# A nanobody against a Jeongeupia BON domain protein

An alanine lay in the middle of the site, on a helix of a BON domain-containing protein from Jeongeupia. Its small side chain left the helix face open to a nanobody, whose loops also reached the neighbouring target loops and a strand.

Target sequence: MKTRTKTVLIASLLSLGLYAQVASGASENSQSDAQIAKAANTALQQNKQLKSFGLRAVSDKGVLTLQGTVDTPSSGALAVAVASGVDGVRDIRSDMRLPGGPLKI

Starting nanobody: QVQLVESGGGLVQPGGSLRLSCVDSRSDIDYLATNWYRQAPGKERELVAALLLKGITIYADSVKGRFTISRDNAKNTVYLQMRDLKPEDTAVYYCNLILKDEDAPDPWGQGTQVTVSS

Backbone model:
């Protein structure tokens, strides 16, 4: 009666608890930028003037980068303005282009 | 419906300063951004500065460090403070709102002339 199920239970509980905590922490940080990017991409796809451009947004620590091609500088300004309304966005960078070349924003 | 009125343009020597104002006639309009554009003769209209939600600002590379966009909510006014002005800044400057309502046309001001000349 010296080697008990307590040792097995303690090891199981610690392993599960520790694994769950680590996974949750890493997932929350990744999902935070993933959640921002998903919301930004949804907003760009739902906007009547922007949805035809197929714009893409990526987030890195709340800095949102917009990518794709727009027809005019005004469409680029609209895309930036729409994306700025997404929760968690701290700053915006543009990597968008015009069909004929770079977009100056 | 929504009316924007620019003012503060004029003639200034190189190195000088001007502050443009854009007054919004309605304080109850939901918008995403206030923009300053400029258009020089024979050139396309270009974005100069934008004030976005959460105080995020965007500047054209040609004006970074010289121009500052700001807002006074009590006066429904957006400012473009221009410093160290150069001849290439000569243009008609327009303000514009980007509205949250996608079905409404985004309002534009009439423009104010800025001339930078010796």
């Amino acid at each position: 009666m010296k080697t008990r199920t307590k040792t097995v239970l303690i090891a199981s509980l610690l392993s599960l608890g520790l694994y769950a905590q680590v996974a949750s922490g890493a997932s929350e940080n990744s999902q935070s930028d993933a959640q921002i990017a998903k919301a930004a991409n949804t907003a760009l796809q739902q906007n009547k003037q922007l949805k035809s451009f197929g714009l893409r947004a990526v987030s890195d620590k709340g800095v949102l980068t917009l990518q794709g091609t727009v027809d005019t500088p005004s469409s680029g300004a609209l895309a930036v303005a729409v994306a700025s309304g997404v929760d968690g966005v701290r700053d915006i960078r543009s990597d968008m282009r015009l069909p004929g070349g770079p977009l100056k924003i | 419906q929504v009316q924007l009125v620019e003012s503060g343009g004029g003639l200034v020597q190189p190195g000088g300063s001007l502050r443009l104002s854009c007054v919004d006639s309605r304080s109850d309009i939901d918008y995403l951004a206030t923009n300053w554009y400029r258009q020089a003769p024979g050139k396309e209209r270009e974005l100069v500065a934008a004030l976005l939600l959460k105080g995020i600002t965007i500047y054209a590379d040609s004006v970074k460090g010289r121009f500052t966009i700001s807002r006074d909510n009590a006066k429904n006014t957006v400012y473009l403070q221009m410093r160290d002005l150069k001849p290439e800044d000569t243009a008609v400057y327009y303000c514009n709102l980007i509205l949250k309502d996608e079905d409404a046309p985004d309002p534009w001001g009439q423009g104010t002339q800025v001339t930078v000349s010796s």

All structures and outcomes here were predicted, and none was measured. Numbering runs sequentially along each chain and follows no antibody scheme. Each design was compared with the parent, the best sequence up to that point, and its mutations were kept only if it became the new parent.

## The helix face and the K48 loop

The first design, I98->A, was predicted to bind far worse than the parent. In CDR3, I98 had rested against A77, L78 and the central alanine, A81, of the target helix. With alanine at position 98, the binder could not be placed reliably, which suggested that this nonpolar patch needed a larger partner.

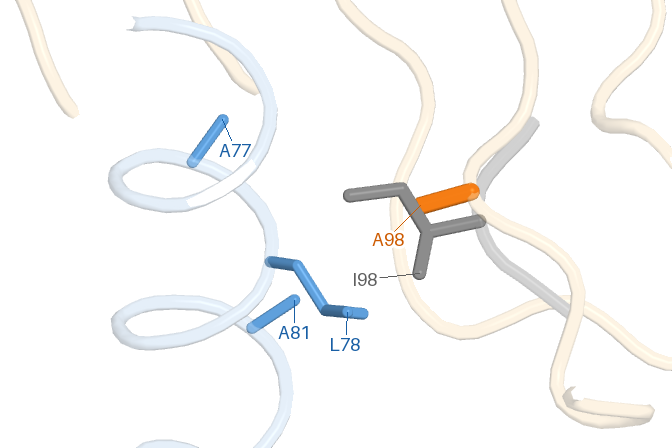
I98->A beside target A77, L78 and A81, with the old side chain gray, the new one orange and target residues blue. Each close-up shows one of several predicted models, with close polar atoms joined by dashes; some don't hold up in repeat predictions, and the text doesn't count them.

For A33->G in CDR1, the prediction was looser binding. A33 had only grazed target A81, and glycine kept no consistent contact. The binder moved: its Y37 gained a hydrogen bond to target S74, but CDR2 lost contacts with target S84, V86 and R90. The methyl group may have helped hold the loops in place.

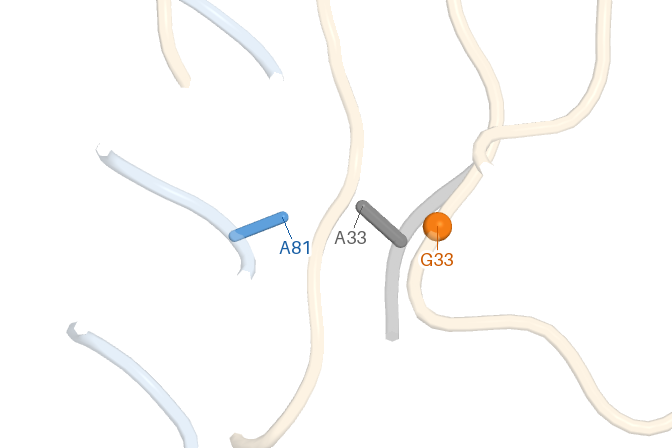
A33->G near target A81.

Predicted binding deteriorated sharply with E102->P. This CDR3 glutamate had lain against target N47 and hydrogen-bonded to the backbone of K48. The proline design gave no dependable complex, perhaps because proline both removes the carboxylate and constrains the loop.

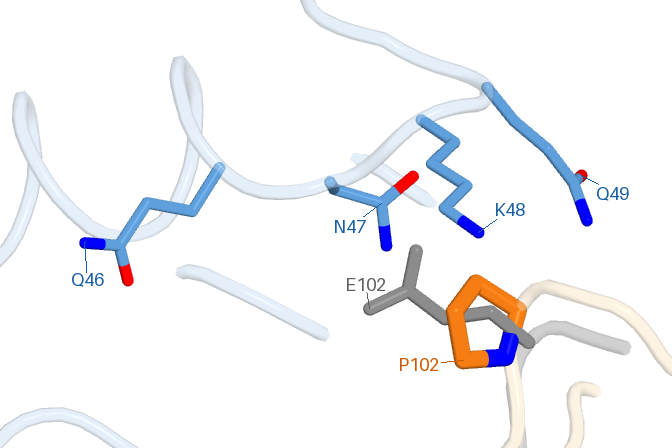
E102->P beside target N47, K48 and Q49.

## CDR2 at the end of the helix

Following K54->Y, the target was expected to be bound far less well. Binder K54 had hydrogen-bonded to the backbone of target S84 and V86, where the helix ends and exposed carbonyls suit an ammonium group. Tyrosine, rigid and uncharged, left the binding position uncertain.

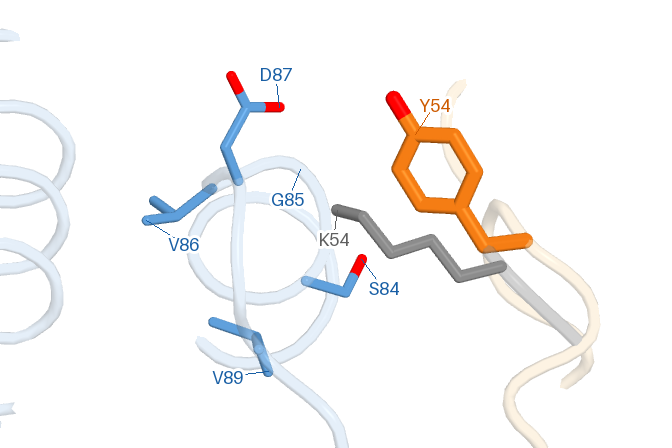
K54->Y near target S84, V86 and D87.

The sequence containing K54->S also bound far more loosely in the prediction, again without a reliable placement. Serine can donate a hydrogen bond, but it probably lacked the reach and charge to replace lysine at the target backbone.

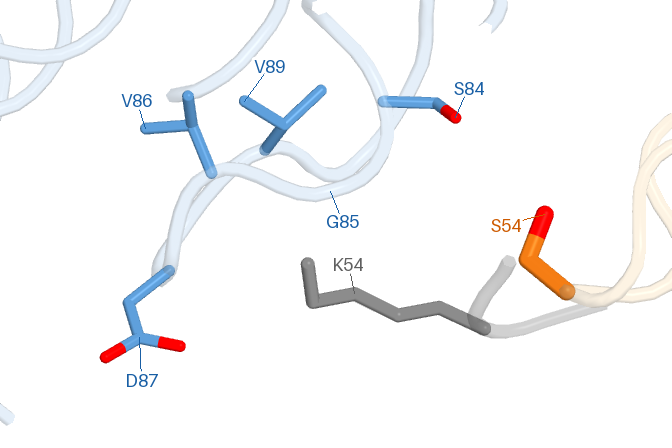
K54->S near target S84, V86 and D87.

The L52->G design was judged a far weaker predicted binder than the parent. Binder L52 had covered target V80, A81 and S84, whereas glycine held none of them. As the binder resettled, its I56 traded target R90 for I92, K54 lost its bond to V86, and I98 left A81. A nonpolar side chain here seemed to support the wider interface.

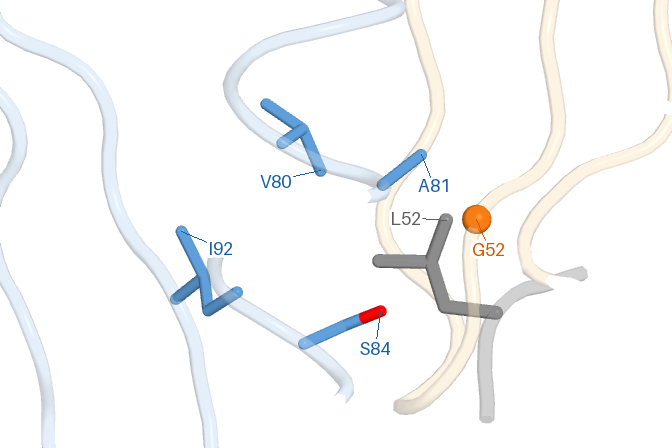
L52->G over target V80, A81 and S84.

## CDR1 and CDR3

With L32->P, the prediction was much looser binding. This CDR1 leucine had leaned on target A81 and V82, and no trustworthy complex emerged with proline. Shorter reach or a distorted loop could have been responsible.

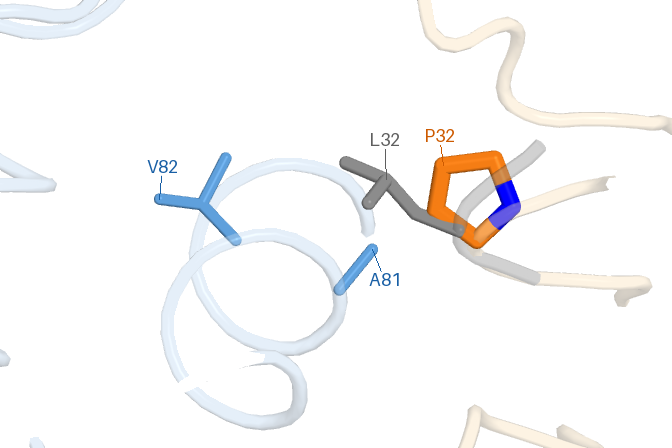
L32->P beside target A81 and V82.

Modelled binding fell steeply with I98->D, and the binder again had no well-defined position. Aspartate offered a charge to the nonpolar target A77, L78 and A81, which could not repay the cost of stripping away its water. Like the alanine design, this pointed to a need for hydrophobic bulk.

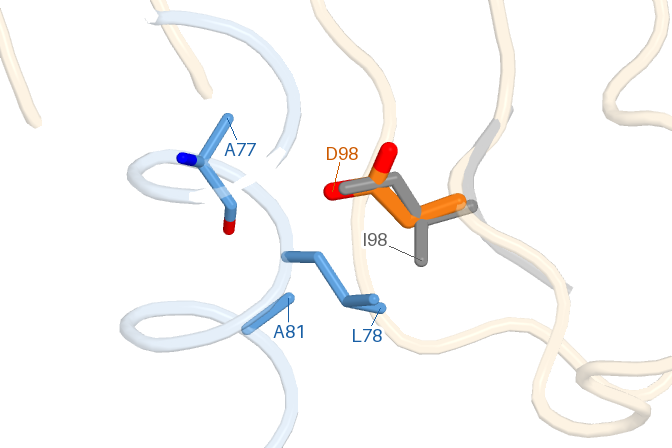
I98->D, with the variant overlaid on the parent's pose, beside target A77, L78 and A81.

After E102->N, the target was predicted to be held far less well. Asparagine is polar but shorter than glutamate and neutral, and it gave no reliable complex. It may have been unable to maintain the link to target N47 and the K48 backbone.

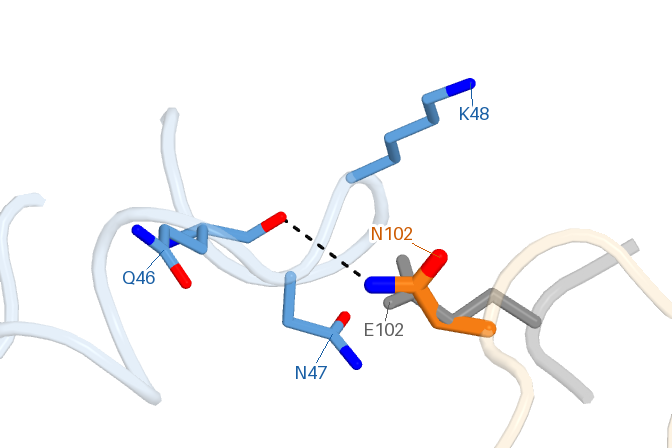
E102->N near target Q46, N47 and K48.

The sequence containing both A33->G and P105->D bound more loosely in the model. G33 lost the faint touch on target A81, and CDR3 position 105 had no lasting target contact before or after. Binder E102 gained contacts with target N47 and K48, while L52, I56 and I98 lost S84, D91 and A77, respectively. A33->G alone had fared similarly, so P105->D provided no evident rescue.

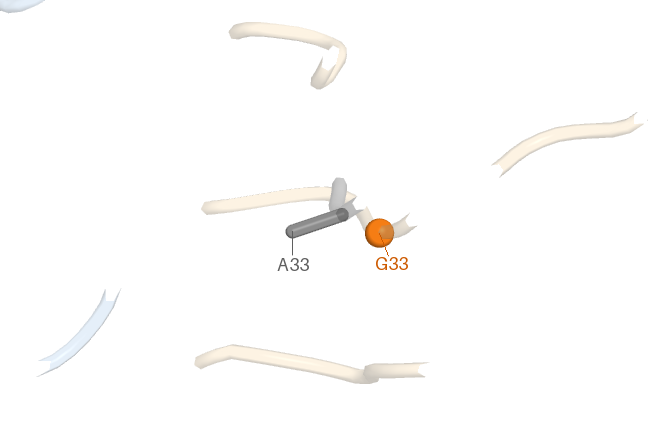
A33->G in the double mutant, with the parent overlaid on the new pose and no target residue close enough to draw.

## CDR2 and the tip of CDR3

The K54->I design was judged far worse in predicted binding. Isoleucine touched target S84 but could not make lysine's side-chain hydrogen bonds. The binder shifted, gaining contacts with target I92 and A77 through I56 and I58, but losing those of L52 with S84, I56 with R90 and I98 with A77. All three replacements suggested a need for lysine's long, charged side chain.

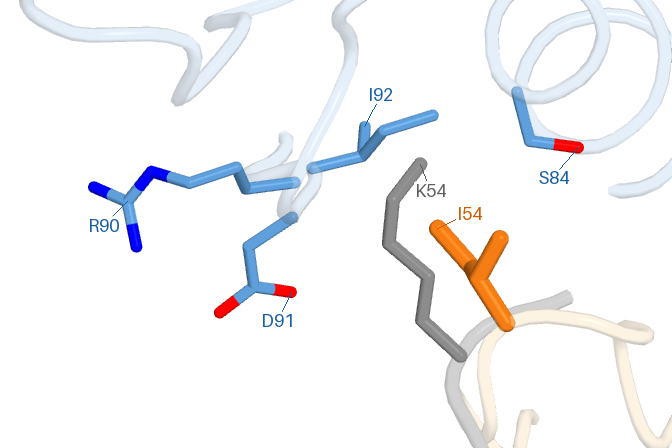
K54->I, with the parent overlaid on the new pose, near target S84, R90, D91 and I92.

For L53->Q together with E102->Y, the prediction was tighter binding, and this design became the parent. Binder L53 had merely brushed target S84 and G85. Q53 sat against both, hydrogen-bonded to the A81 backbone and used its own backbone to bond to S84. Binder Y102 left target N47 and K48 for Q49 and L78, with a backbone hydrogen bond to Q49. In the altered pose, binder K54 lost its bond to target S84 but formed a salt bridge with D87. This comparison could not divide the credit between the mutations.

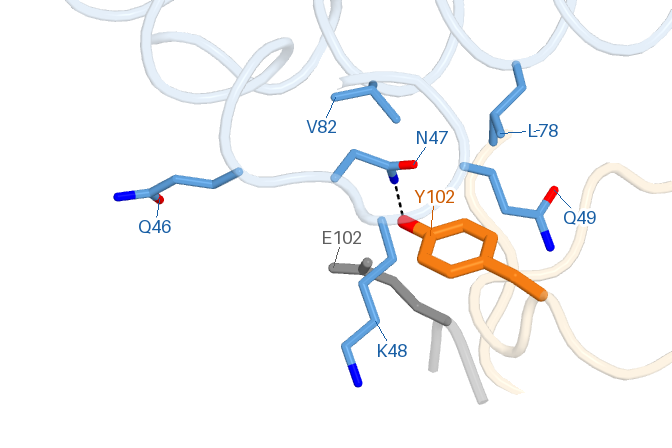
E102->Y in the double mutant, near target N47, K48, Q49 and L78.

Predicted binding deteriorated greatly with L52->F. Leucine had contacted target V80 and S84, whereas phenylalanine met V80 and A81. Binder K54 regained its bond to target S84, but Q53 lost its bonds to A81 and S84 and its contact with G85. The ring probably pushed CDR2 out of its close fit.

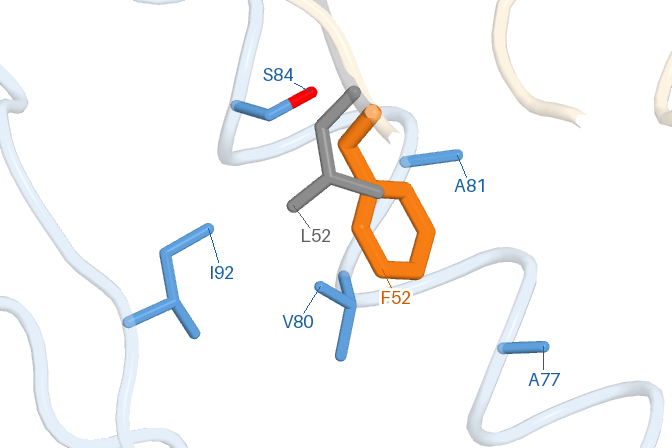
L52->F over target V80, A81 and S84.

Following Y102->E, the target was expected to be bound better, and this design became the parent. Glutamate gave up target L78, kept the backbone bond to Q49, and hydrogen-bonded to N47 and the K48 backbone. Binder D103 recovered its salt bridge with target K48, so an acidic tip seemed to suit this polar loop. Only L53->Q now differed from the start, which isolated glutamine as the source of the gain so far.

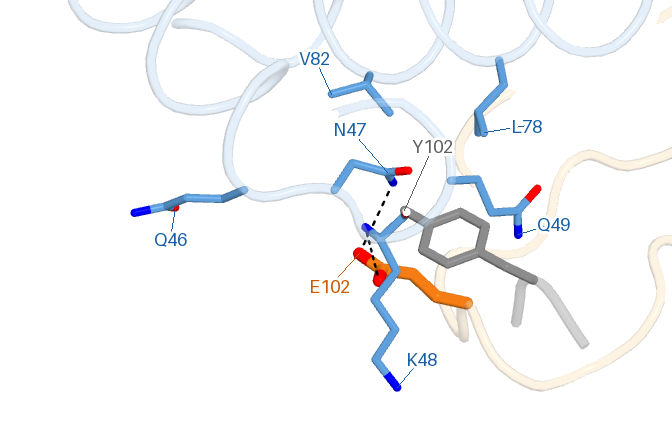
Y102->E near target N47, K48, Q49 and L78.

## Side chains along the helix and strand

The sequence containing I56->V bound far more loosely in the prediction. In CDR2, I56 had spanned target S84, V89 and R90, and valine gave no reliable placement. Lost reach toward the strand was a possible cause, though the contacts did not explain so large an effect from one carbon.

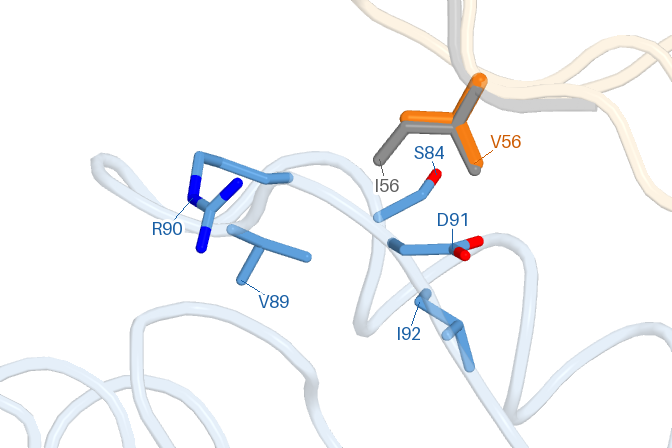
I56->V, with the variant overlaid on the parent's pose, near target S84, V89 and R90.

The A33->M design was judged a weaker predicted binder. Methionine made fuller contact with target A81 than alanine had, but binder I56 lost target S84. Since glycine had also fared worse, the position seemed to suit a small side chain.

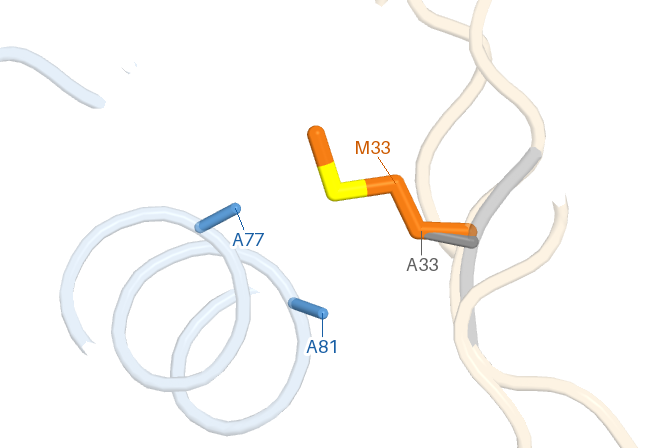
A33->M beside target A77 and A81.

For L52->V, the prediction was tighter binding, and this design became the parent. Valine kept target V80 and S84 and added A81. Binder K54 regained its bond to target S84, and framework Y37 and L47 engaged target S74 and A77, although L32 drew back from A81 and V82. Between glycine and phenylalanine in size, valine may have covered the helix while letting the framework approach.

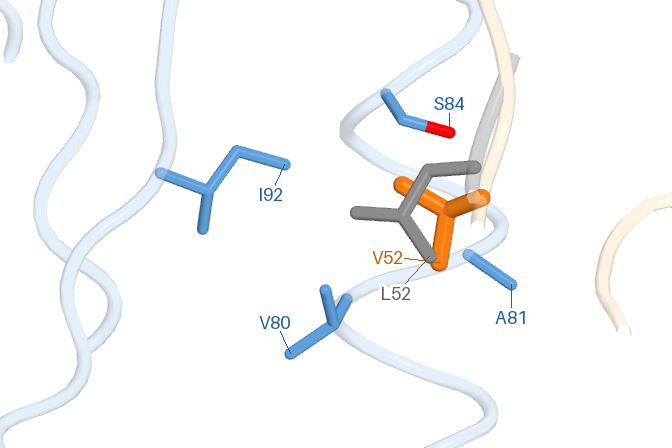
L52->V over target V80, A81 and S84.

Modelled binding dropped sharply with L32->F. Phenylalanine restored contact with target A81 and V82, which leucine now only skimmed, and binder E102 gained a bond to target N47. However, binder L47 lost target A77, V52 lost V80, and Q53 lost its bond to A81. The ring may have propped the binder away from the helix.

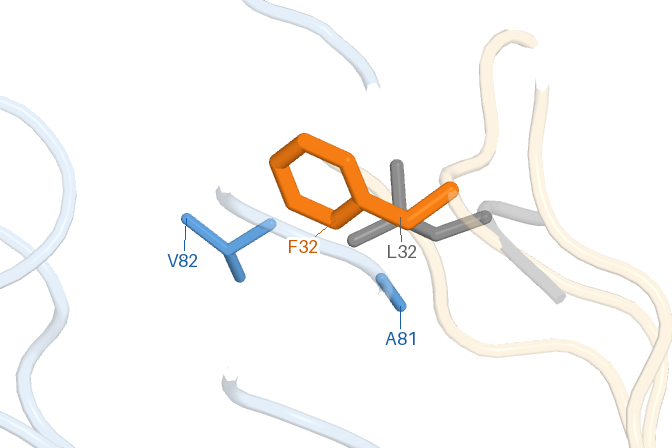
L32->F beside target A81 and V82.

## What the target wants

The best design carried L52->V and L53->Q. It was predicted to bind far better than the start, with a confidently modelled interface.

Final nanobody: QVQLVESGGGLVQPGGSLRLSCVDSRSDIDYLATNWYRQAPGKERELVAALVQKGITIYADSVKGRFTISRDNAKNTVYLQMRDLKPEDTAVYYCNLILKDEDAPDPWGQGTQVTVSS

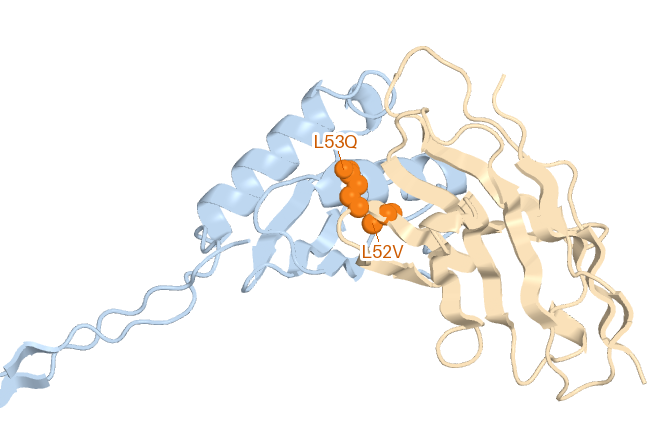
The final complex, with the target pale blue, the binder pale orange and side chains that differ from the start as orange spheres.

Along the target helix from A77 to S84, the predictions favored closely sized nonpolar side chains: binder V52, I98, L32 and A33. At the helix end, they favored Q53 and K54, which hydrogen-bonded to the target backbone. Binder I56 was preferred beside target R90 and D91, and E102 at the K48 loop, where D103 added a salt bridge. Binder Y37, L47, I58 and D61 extended the interface to target P73, S74, K104 and I105, but were never varied.

The predictions disfavored aromatic rings at binder positions 32 and 52, glycine at 33 and 52, methionine at 33, proline at 32 and 102, and asparagine at 102. They also argued against shortening I56 or I98, placing an acid at 98, or replacing K54. Extra contact at one position did not improve predicted binding when it came at the expense of the fit around the helix.